Mutations in an antibody Fv modelled against a Nitrosomonas prophage regulatory protein

Starting Fv: VH: QVQLVQSGAEVKKPGSSVKVSCKASGGSINNIAISWVRQAPGQGLEWMGWIIPILRLKNYAQKFQGRVIITADESSNTAYMELNSLKSEDTAVYYCAKSAIIAPPPGELEVETDFDIWGQGTMVTVSS VL: DIVLTQTPLSLPVSLGDQASISCRSSQSLLDDDGDTWLHWYLQKPGQSPKLLIYKVSNRASGVPDRFSGSGSGTDFTLKISRVEAEDLGVYFCSQGYDPDNITFGAGTKLELK

Target, a prophage regulatory protein from Nitrosomonas: MQEISFKKKPAVLEQTSFSHANLYLRIRKGKFPHPVKIGSSSVWIDSEVNTVCRAMAAGYTDDQLKELVAKLEADRKNVVQ

Co-folded model of the target and the binder:
Amino acid sequence: MQEISFKKKPAVLEQTSFSHANLYLRIRKGKFPHPVKIGSSSVWIDSEVNTVCRAMAAGYTDDQLKELVAKLEADRKNVVQ
Amino acid sequence: QVQLVQSGAEVKKPGSSVKVSCKASGGSINNIAISWVRQAPGQGLEWMGWIIPILRLKNYAQKFQGRVIITADESSNTAYMELNSLKSEDTAVYYCAKSAIIAPPPGELEVETDFDIWGQGTMVTVSS
Amino acid sequence: DIVLTQTPLSLPVSLGDQASISCRSSQSLLDDDGDTWLHWYLQKPGQSPKLLIYKVSNRASGVPDRFSGSGSGTDFTLKISRVEAEDLGVYFCSQGYDPDNITFGAGTKLELK
């Protein structure tokens, strides 16, 4: 199993160049992965952020991004296999 | 319902190490967070750290950083806590305890920080 | 570190009394999502701790409704409306606001007069 790395919100905002509001709007619309909440902290899985950033750079449409994000989030439960 | 069963009591000399096991049953260790909490005789509770196997995440309280190693073995459904360079003040009952991981819609993961199931405890005595 | 201060440290009661235990946090335990990460445990003599209340006021499974939790921000209270013999032991509050350093109060011993 590959090791999972995490990013906090400032690093996500820096990598994506999103504003706080845009990040959370994209999450609500299914175009960016939800964070994992651990106690009061929200963190993002690094590989998921990188995958979505690469997809945006490759010109994915909104529908393509939503499909990708849904798969990434579904795969969180299958990482043990 | 998840249950946690720990290895038996240990007597150790100062400077040695101890490794306590915590076997989960009734559910996969990958679906929970496992903390280690100790209690010296007549004293309160002290969190040592946790492992969240599905996230490959470990975190240790600063007091134990460099001395504690927390691991999980998915194939045996068992978590371990190893404490190195033992001192007499490390004499305590060591508990493993679980927190739930929930997935509220629409795809969030949330790791709870309340310990809803505890192991029976493992007495570790460090004496000359 | 988030310090939790419990008062009293010892609470002598008669069976049937109402009991009230205080936990004060050195900082707010309320997060940006509206969750407050304060929990309560009971440890009976010779036993592991058991969860009573999570996130201030939610009773864990199997916990009788004579236990209630309340509070906000930094000040929290556990109440037992009518103490029974099985309620005797040490009560701990705990904060899980900081996932890097979960901490506990020093405990309150509920004991017979």

The starting design sat across the target's V36–S42 segment. VH L109 and V111 in CDR-H3 formed backbone hydrogen bonds with this segment, while VL D31, D33 and D35 formed salt bridges with target K37. CDR-H2 reached target I4, F6 and V79. Numbering is sequential along each chain.

All structures were modelled, and all effects on binding were predicted from them rather than measured. Each design was compared with the template, the best design up to that point.

1. VH G107K + VL D31A + VL G96S was expected to leave affinity about unchanged. VH K107 only grazed target E73 and R76, without glycine's backbone hydrogen bond to R76. Target K37 lost its salt bridges to VL D31 and D35, and VL S96 remained marginal. New packing of VH T113 on target I38 and VL D33 on target K37 may have compensated. The starting design remained the template.

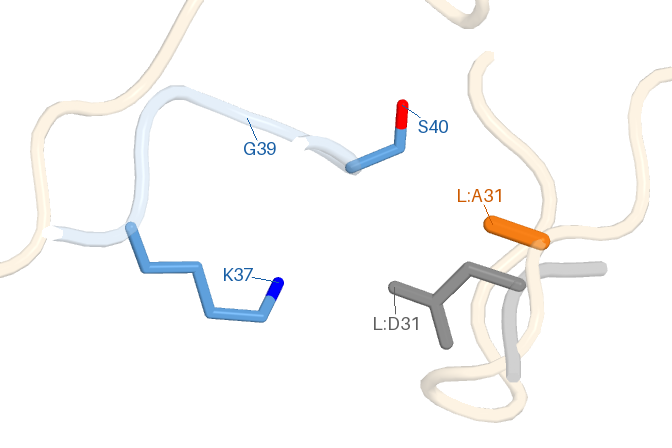
VL D31A beside target K37, G39 and S40, with the old side chain gray, the new one orange and target residues blue. Dashes in these pictures mark polar contacts in a single prediction; the discussion ignores those that don't recur across predictions.

2. VH L57I + E108D + E110G was expected to reduce affinity. In the template, these positions lay against target F6, H34 and K37, respectively. The design could not be placed reliably, so its contacts were unknown. Shortening one glutamate and removing the other plausibly cost packing and charge complementarity near the lysine.

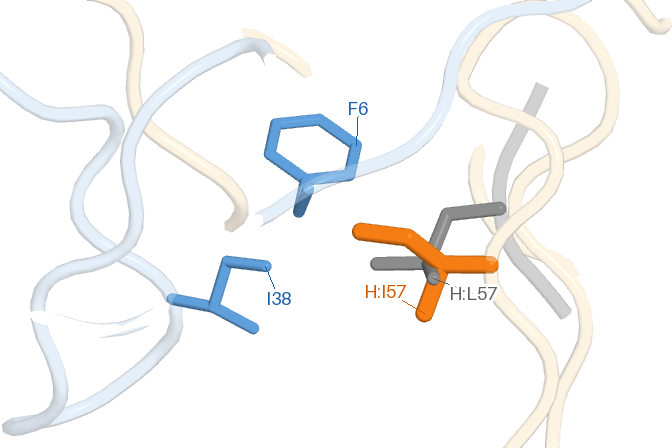
VH L57I with target F6 and I38.

3. For VH L55V + E108Q + L109W, a large reduction in affinity was expected. VH L55 had covered target F6 and V36, VH E108 had met target H34, and VH L109 had rested on target V36 and R76. No dependable binding mode emerged. Valine may have been too short and tryptophan too bulky for the surface around target V36.

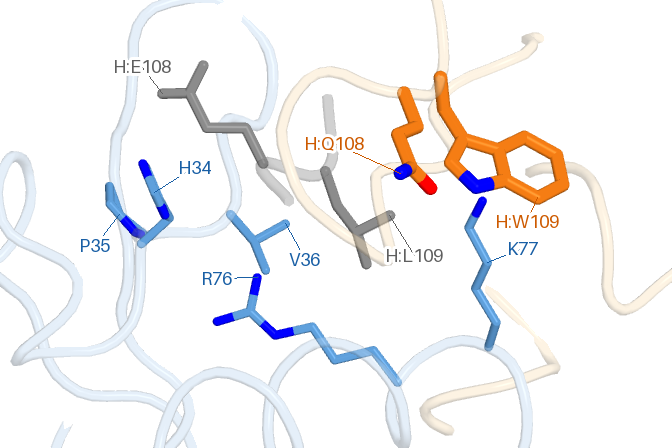
VH L109W and E108Q laid onto the template pose, near target H34, V36 and R76.

4. VH N30H + L57D + V111L was expected to reduce affinity sharply. The model left the Fv's position uncertain. Aspartate put a charge where leucine had met the aromatic ring of target F6. A longer side chain at VH 111 may have crowded target I38 and strained the backbone bonds to target K37 and G39. The effect of histidine near target V80 was unresolved.

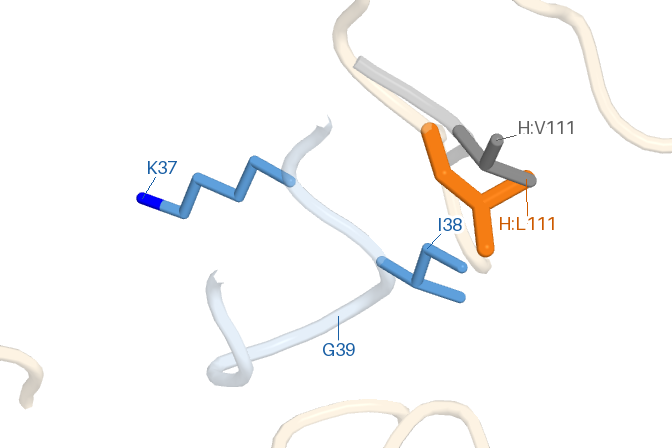
VH V111L laid onto the template pose, beside target K37, I38 and G39.

5. Lower affinity was expected from VH N30G + VH L109P + VL G96A, which gave no trustworthy complex. Proline lacks an amide hydrogen and restricts the backbone, so it could have disturbed the pairing of VH 109 with target K37. Glycine removed the side chain that had touched target V80, while VL G96 had only brushed target G39 and S40.

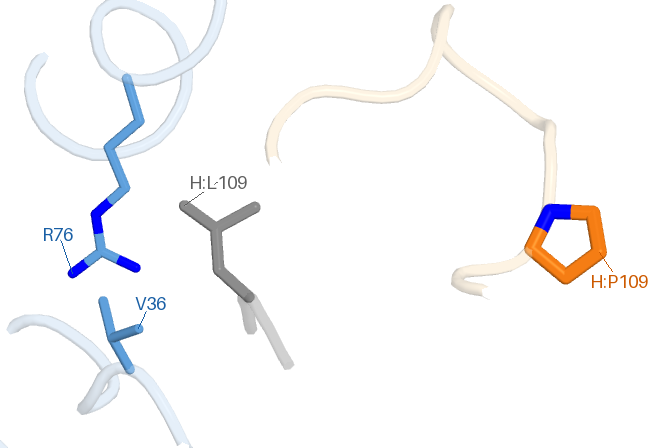
VH L109P laid onto the template pose, near target V36 and R76.

6. VH R56T + VL W37Q + VL Y97S was expected to reduce affinity. VH R56 had lain against target I4, VL W37 had spanned target K37, G39 and S40, and VL Y97 had packed and hydrogen-bonded at target S40. The new arrangement was uncertain, but smaller polar residues probably could not replace the broad aromatic surfaces.

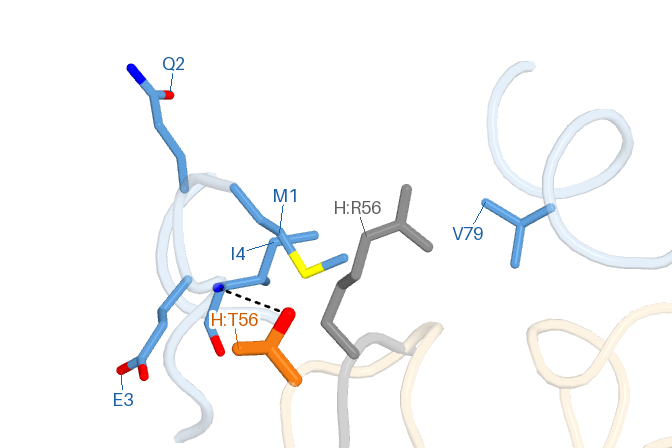
VH R56T near target M1, I4 and V79.

7. VH L57S + VL D31G + VL Y97R was expected to lower affinity substantially, and its placement was unreliable. The mutations removed a hydrophobic partner of target F6, a salt bridge to target K37 and the ring beside target S40. VL D31 had been replaced without net cost in design 1, so its loss alone was an unlikely explanation. Arginine may also have been unwelcome near the target lysine.

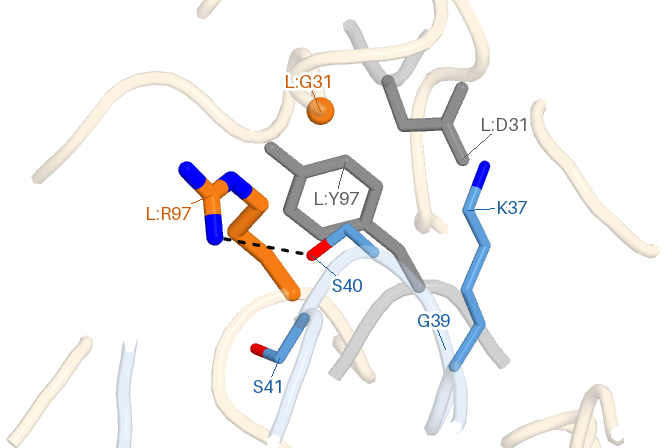
VL Y97R and D31G around target K37, G39, S40 and S41.

8. With VH L57I + VH P106L + VL P99D, affinity was expected to fall. VH L57 had contacted target F6, and the VH and VL prolines had contacted target H34 and I38, respectively. No pose was well supported. Losing the prolines may have loosened both CDR3 loops, and aspartate seemed a poor partner for the nonpolar target I38.

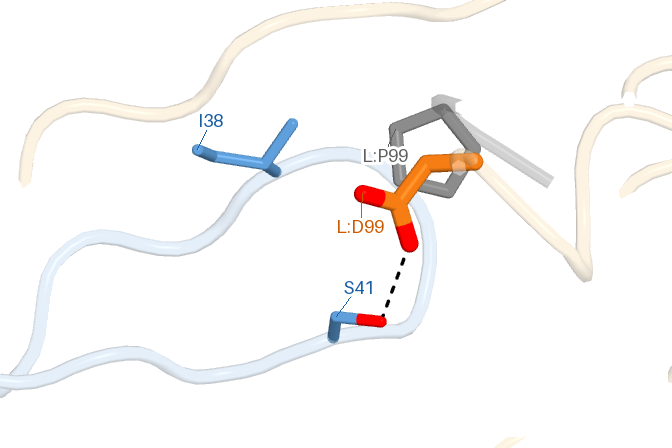
VL P99D beside target I38 and S41.

9. VH P53V + I54M + A103S was expected to enhance affinity. VH 53 made no persistent target contact before or after. VH M54 gave up isoleucine's packing on target V79 and lightly touched target I4 and R76, while VH S103 just reached target K77. These faint contacts did not explain the gain. This design became the template.

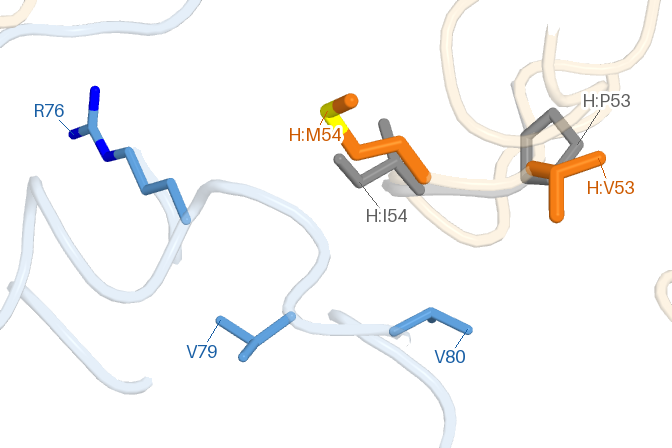
VH I54M and P53V near target R76, V79 and V80.

10. A steep drop in affinity was expected for VH R56W + VH L109D + VL P99R. The original residues had packed against target I4, V36 and I38, respectively, and the design had no convincing pose. Placing charges against the hydrophobic V36 and I38 of the target was a likely cause, although the bulky tryptophan could have contributed.

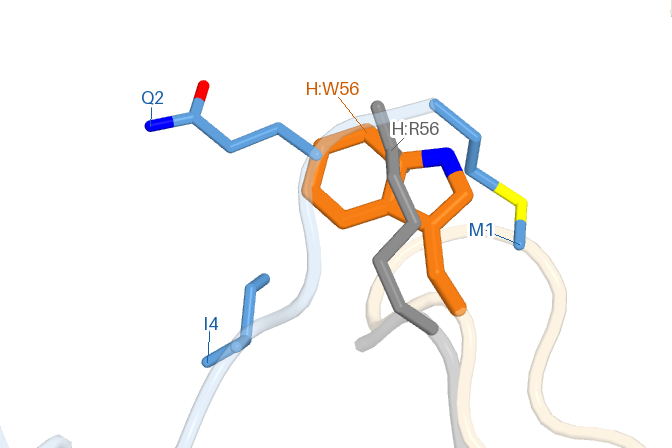
VH R56W laid onto the template pose, near target M1, Q2 and I4.

11. VH I52T + VH L109E + VL P99L was expected to reduce affinity greatly. Its contacts could not be established. VH I52 had only skimmed target I38, so the glutamate facing target V36 was a more plausible liability. Leucine kept VL 99 nonpolar, but lacked the rigid ring that had rested on target I38.

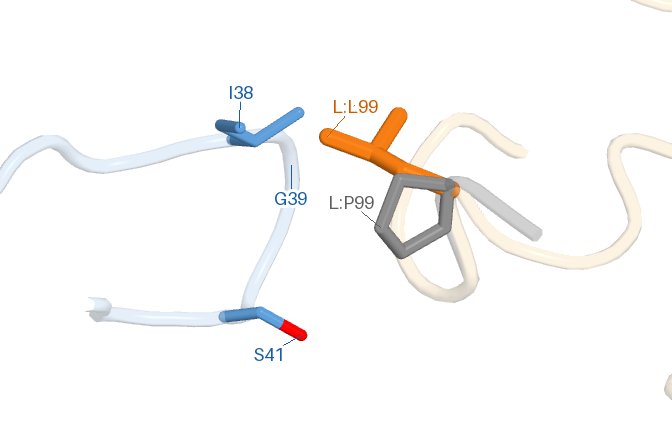
VL P99L laid onto the template pose, beside target I38, G39 and S41.

12. Much lower affinity was expected from VH L109W + VL D35W + VL P99V, for which the model settled on no clear arrangement. VL D35W removed a salt bridge to target K37. The other mutations preserved hydrophobic character opposite target V36 and I38, suggesting that shape might matter there as well as polarity.

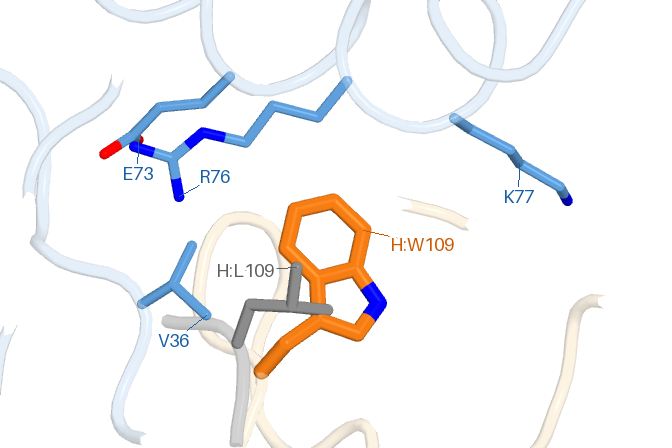
VH L109W with target V36, E73, R76 and K77.

13. VH N30F + A100S + P105G was expected to enhance affinity greatly. In the template, VH N30 had made only glancing contact with target V80, whereas phenylalanine packed against it, a suitable pairing of nonpolar side chains. VH 100 and 105 had no lasting target contact in either design, but could have altered the conformation of CDR-H3. The gain could not be assigned to one mutation. This design became the template.

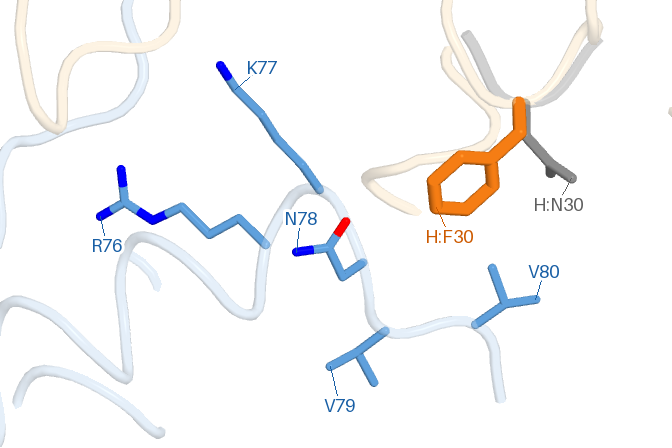
VH N30F near target R76, K77, V79 and V80.

14. VH F30L + VH G107M + VL D33E was expected to reduce affinity markedly. VH L30 still contacted target V80, and VL E33 kept the salt bridge to target K37. VH M107 packed on target E73, but the backbone bond to target R76 disappeared, as did VH L109's packing on that arginine. New contacts, including a salt bridge from VL D100 to target K8, evidently did not compensate. Design 1 had lost the same R76 contacts without net cost, so the smaller side chain at VH 30 may also have mattered.

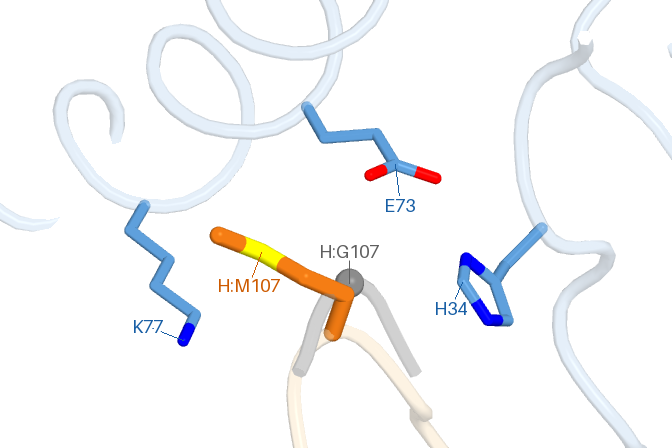
VH G107M near target H34, E73 and K77.

15. For VH G107Q + E108L + V111Q, affinity was expected to decline sharply, and the binding mode was uncertain. The mutations affected the backbone bond to target R76, the packing on target H34 and the contacts along target K37–G39. A long polar glutamine probably fitted poorly where valine had met target I38.

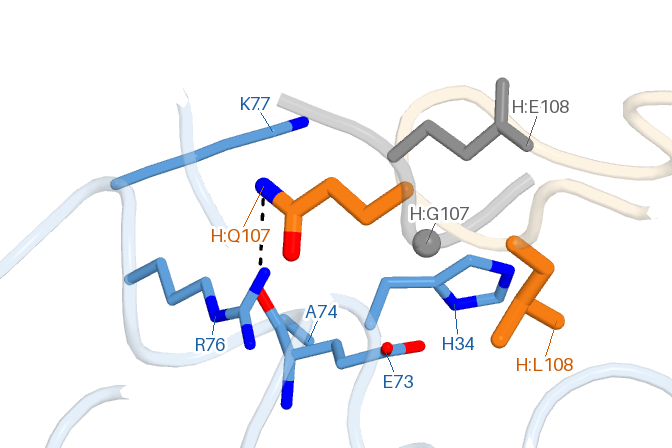
VH G107Q and E108L near target H34, E73, R76 and K77.

16. VH I52T + L109T + V111A was expected to cause a large reduction in affinity. The Fv adopted a different pose, with VH T52 against target Y24 instead of near target I38. VH T109 and A111 made no persistent target contact, and their backbone pairing was gone. The smaller side chains may have been unable to hold CDR-H3 against target V36 and I38.

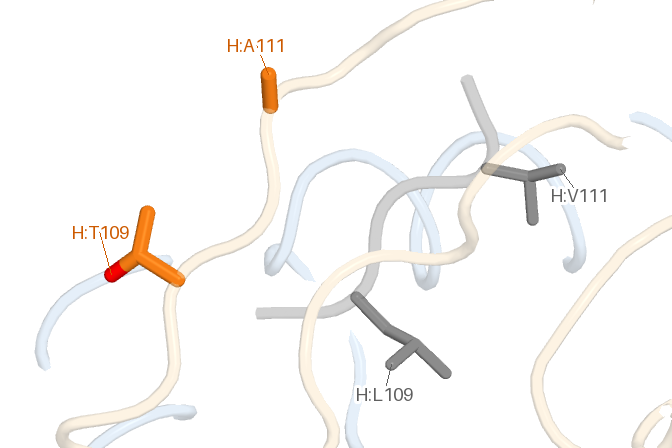
VH L109T and V111A, with the template laid onto the new pose and no target residue close enough to be drawn.

Design 13 was the best overall, carrying VH N30F + P53V + I54M + A100S + A103S + P105G and an unchanged VL. Its predicted affinity was far above that of the starting design, with moderate confidence in the modelled interface.

Final Fv: VH: QVQLVQSGAEVKKPGSSVKVSCKASGGSIFNIAISWVRQAPGQGLEWMGWIIVMLRLKNYAQKFQGRVIITADESSNTAYMELNSLKSEDTAVYYCAKSSIISPGPGELEVETDFDIWGQGTMVTVSS VL: DIVLTQTPLSLPVSLGDQASISCRSSQSLLDDDGDTWLHWYLQKPGQSPKLLIYKVSNRASGVPDRFSGSGSGTDFTLKISRVEAEDLGVYFCSQGYDPDNITFGAGTKLELK

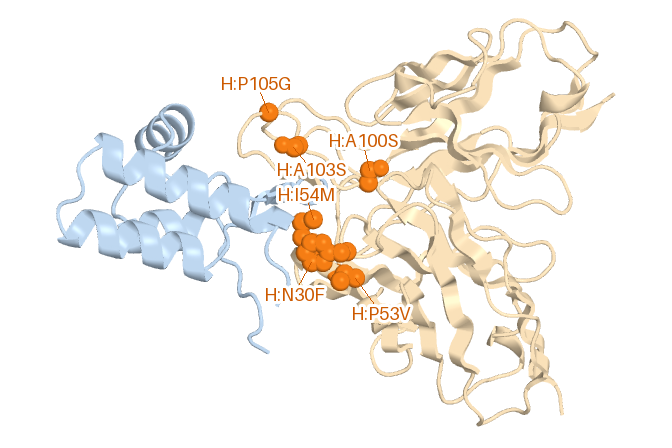
The final complex, with the target pale blue, the Fv pale orange and side chains that differ from the start shown as orange spheres.

The predictions favored a binder that paired its backbone with target K37 and G39 and covered target V36 and I38 with closely fitting nonpolar side chains. Leucine at VH 109, valine at VH 111 and proline at VL 99 filled this role, supported by VH W50 and L55. Every design that altered VH 109, VH 111 or VL 99 had lower predicted affinity, although each carried other mutations too.

Around this core, the predictions favored acidic VL residues near target K37, with some tolerance at VL 31, and the aromatic VL W37 and Y97 against target S40. The best design also kept VH G107 and E108 beside target R76 and H34, and placed a phenylalanine at VH 30 against target V80. The changes to avoid, on these predictions, were charges facing target V36 or I38, larger or smaller side chains at VH 109 and 111, and proline within the paired stretch of CDR-H3.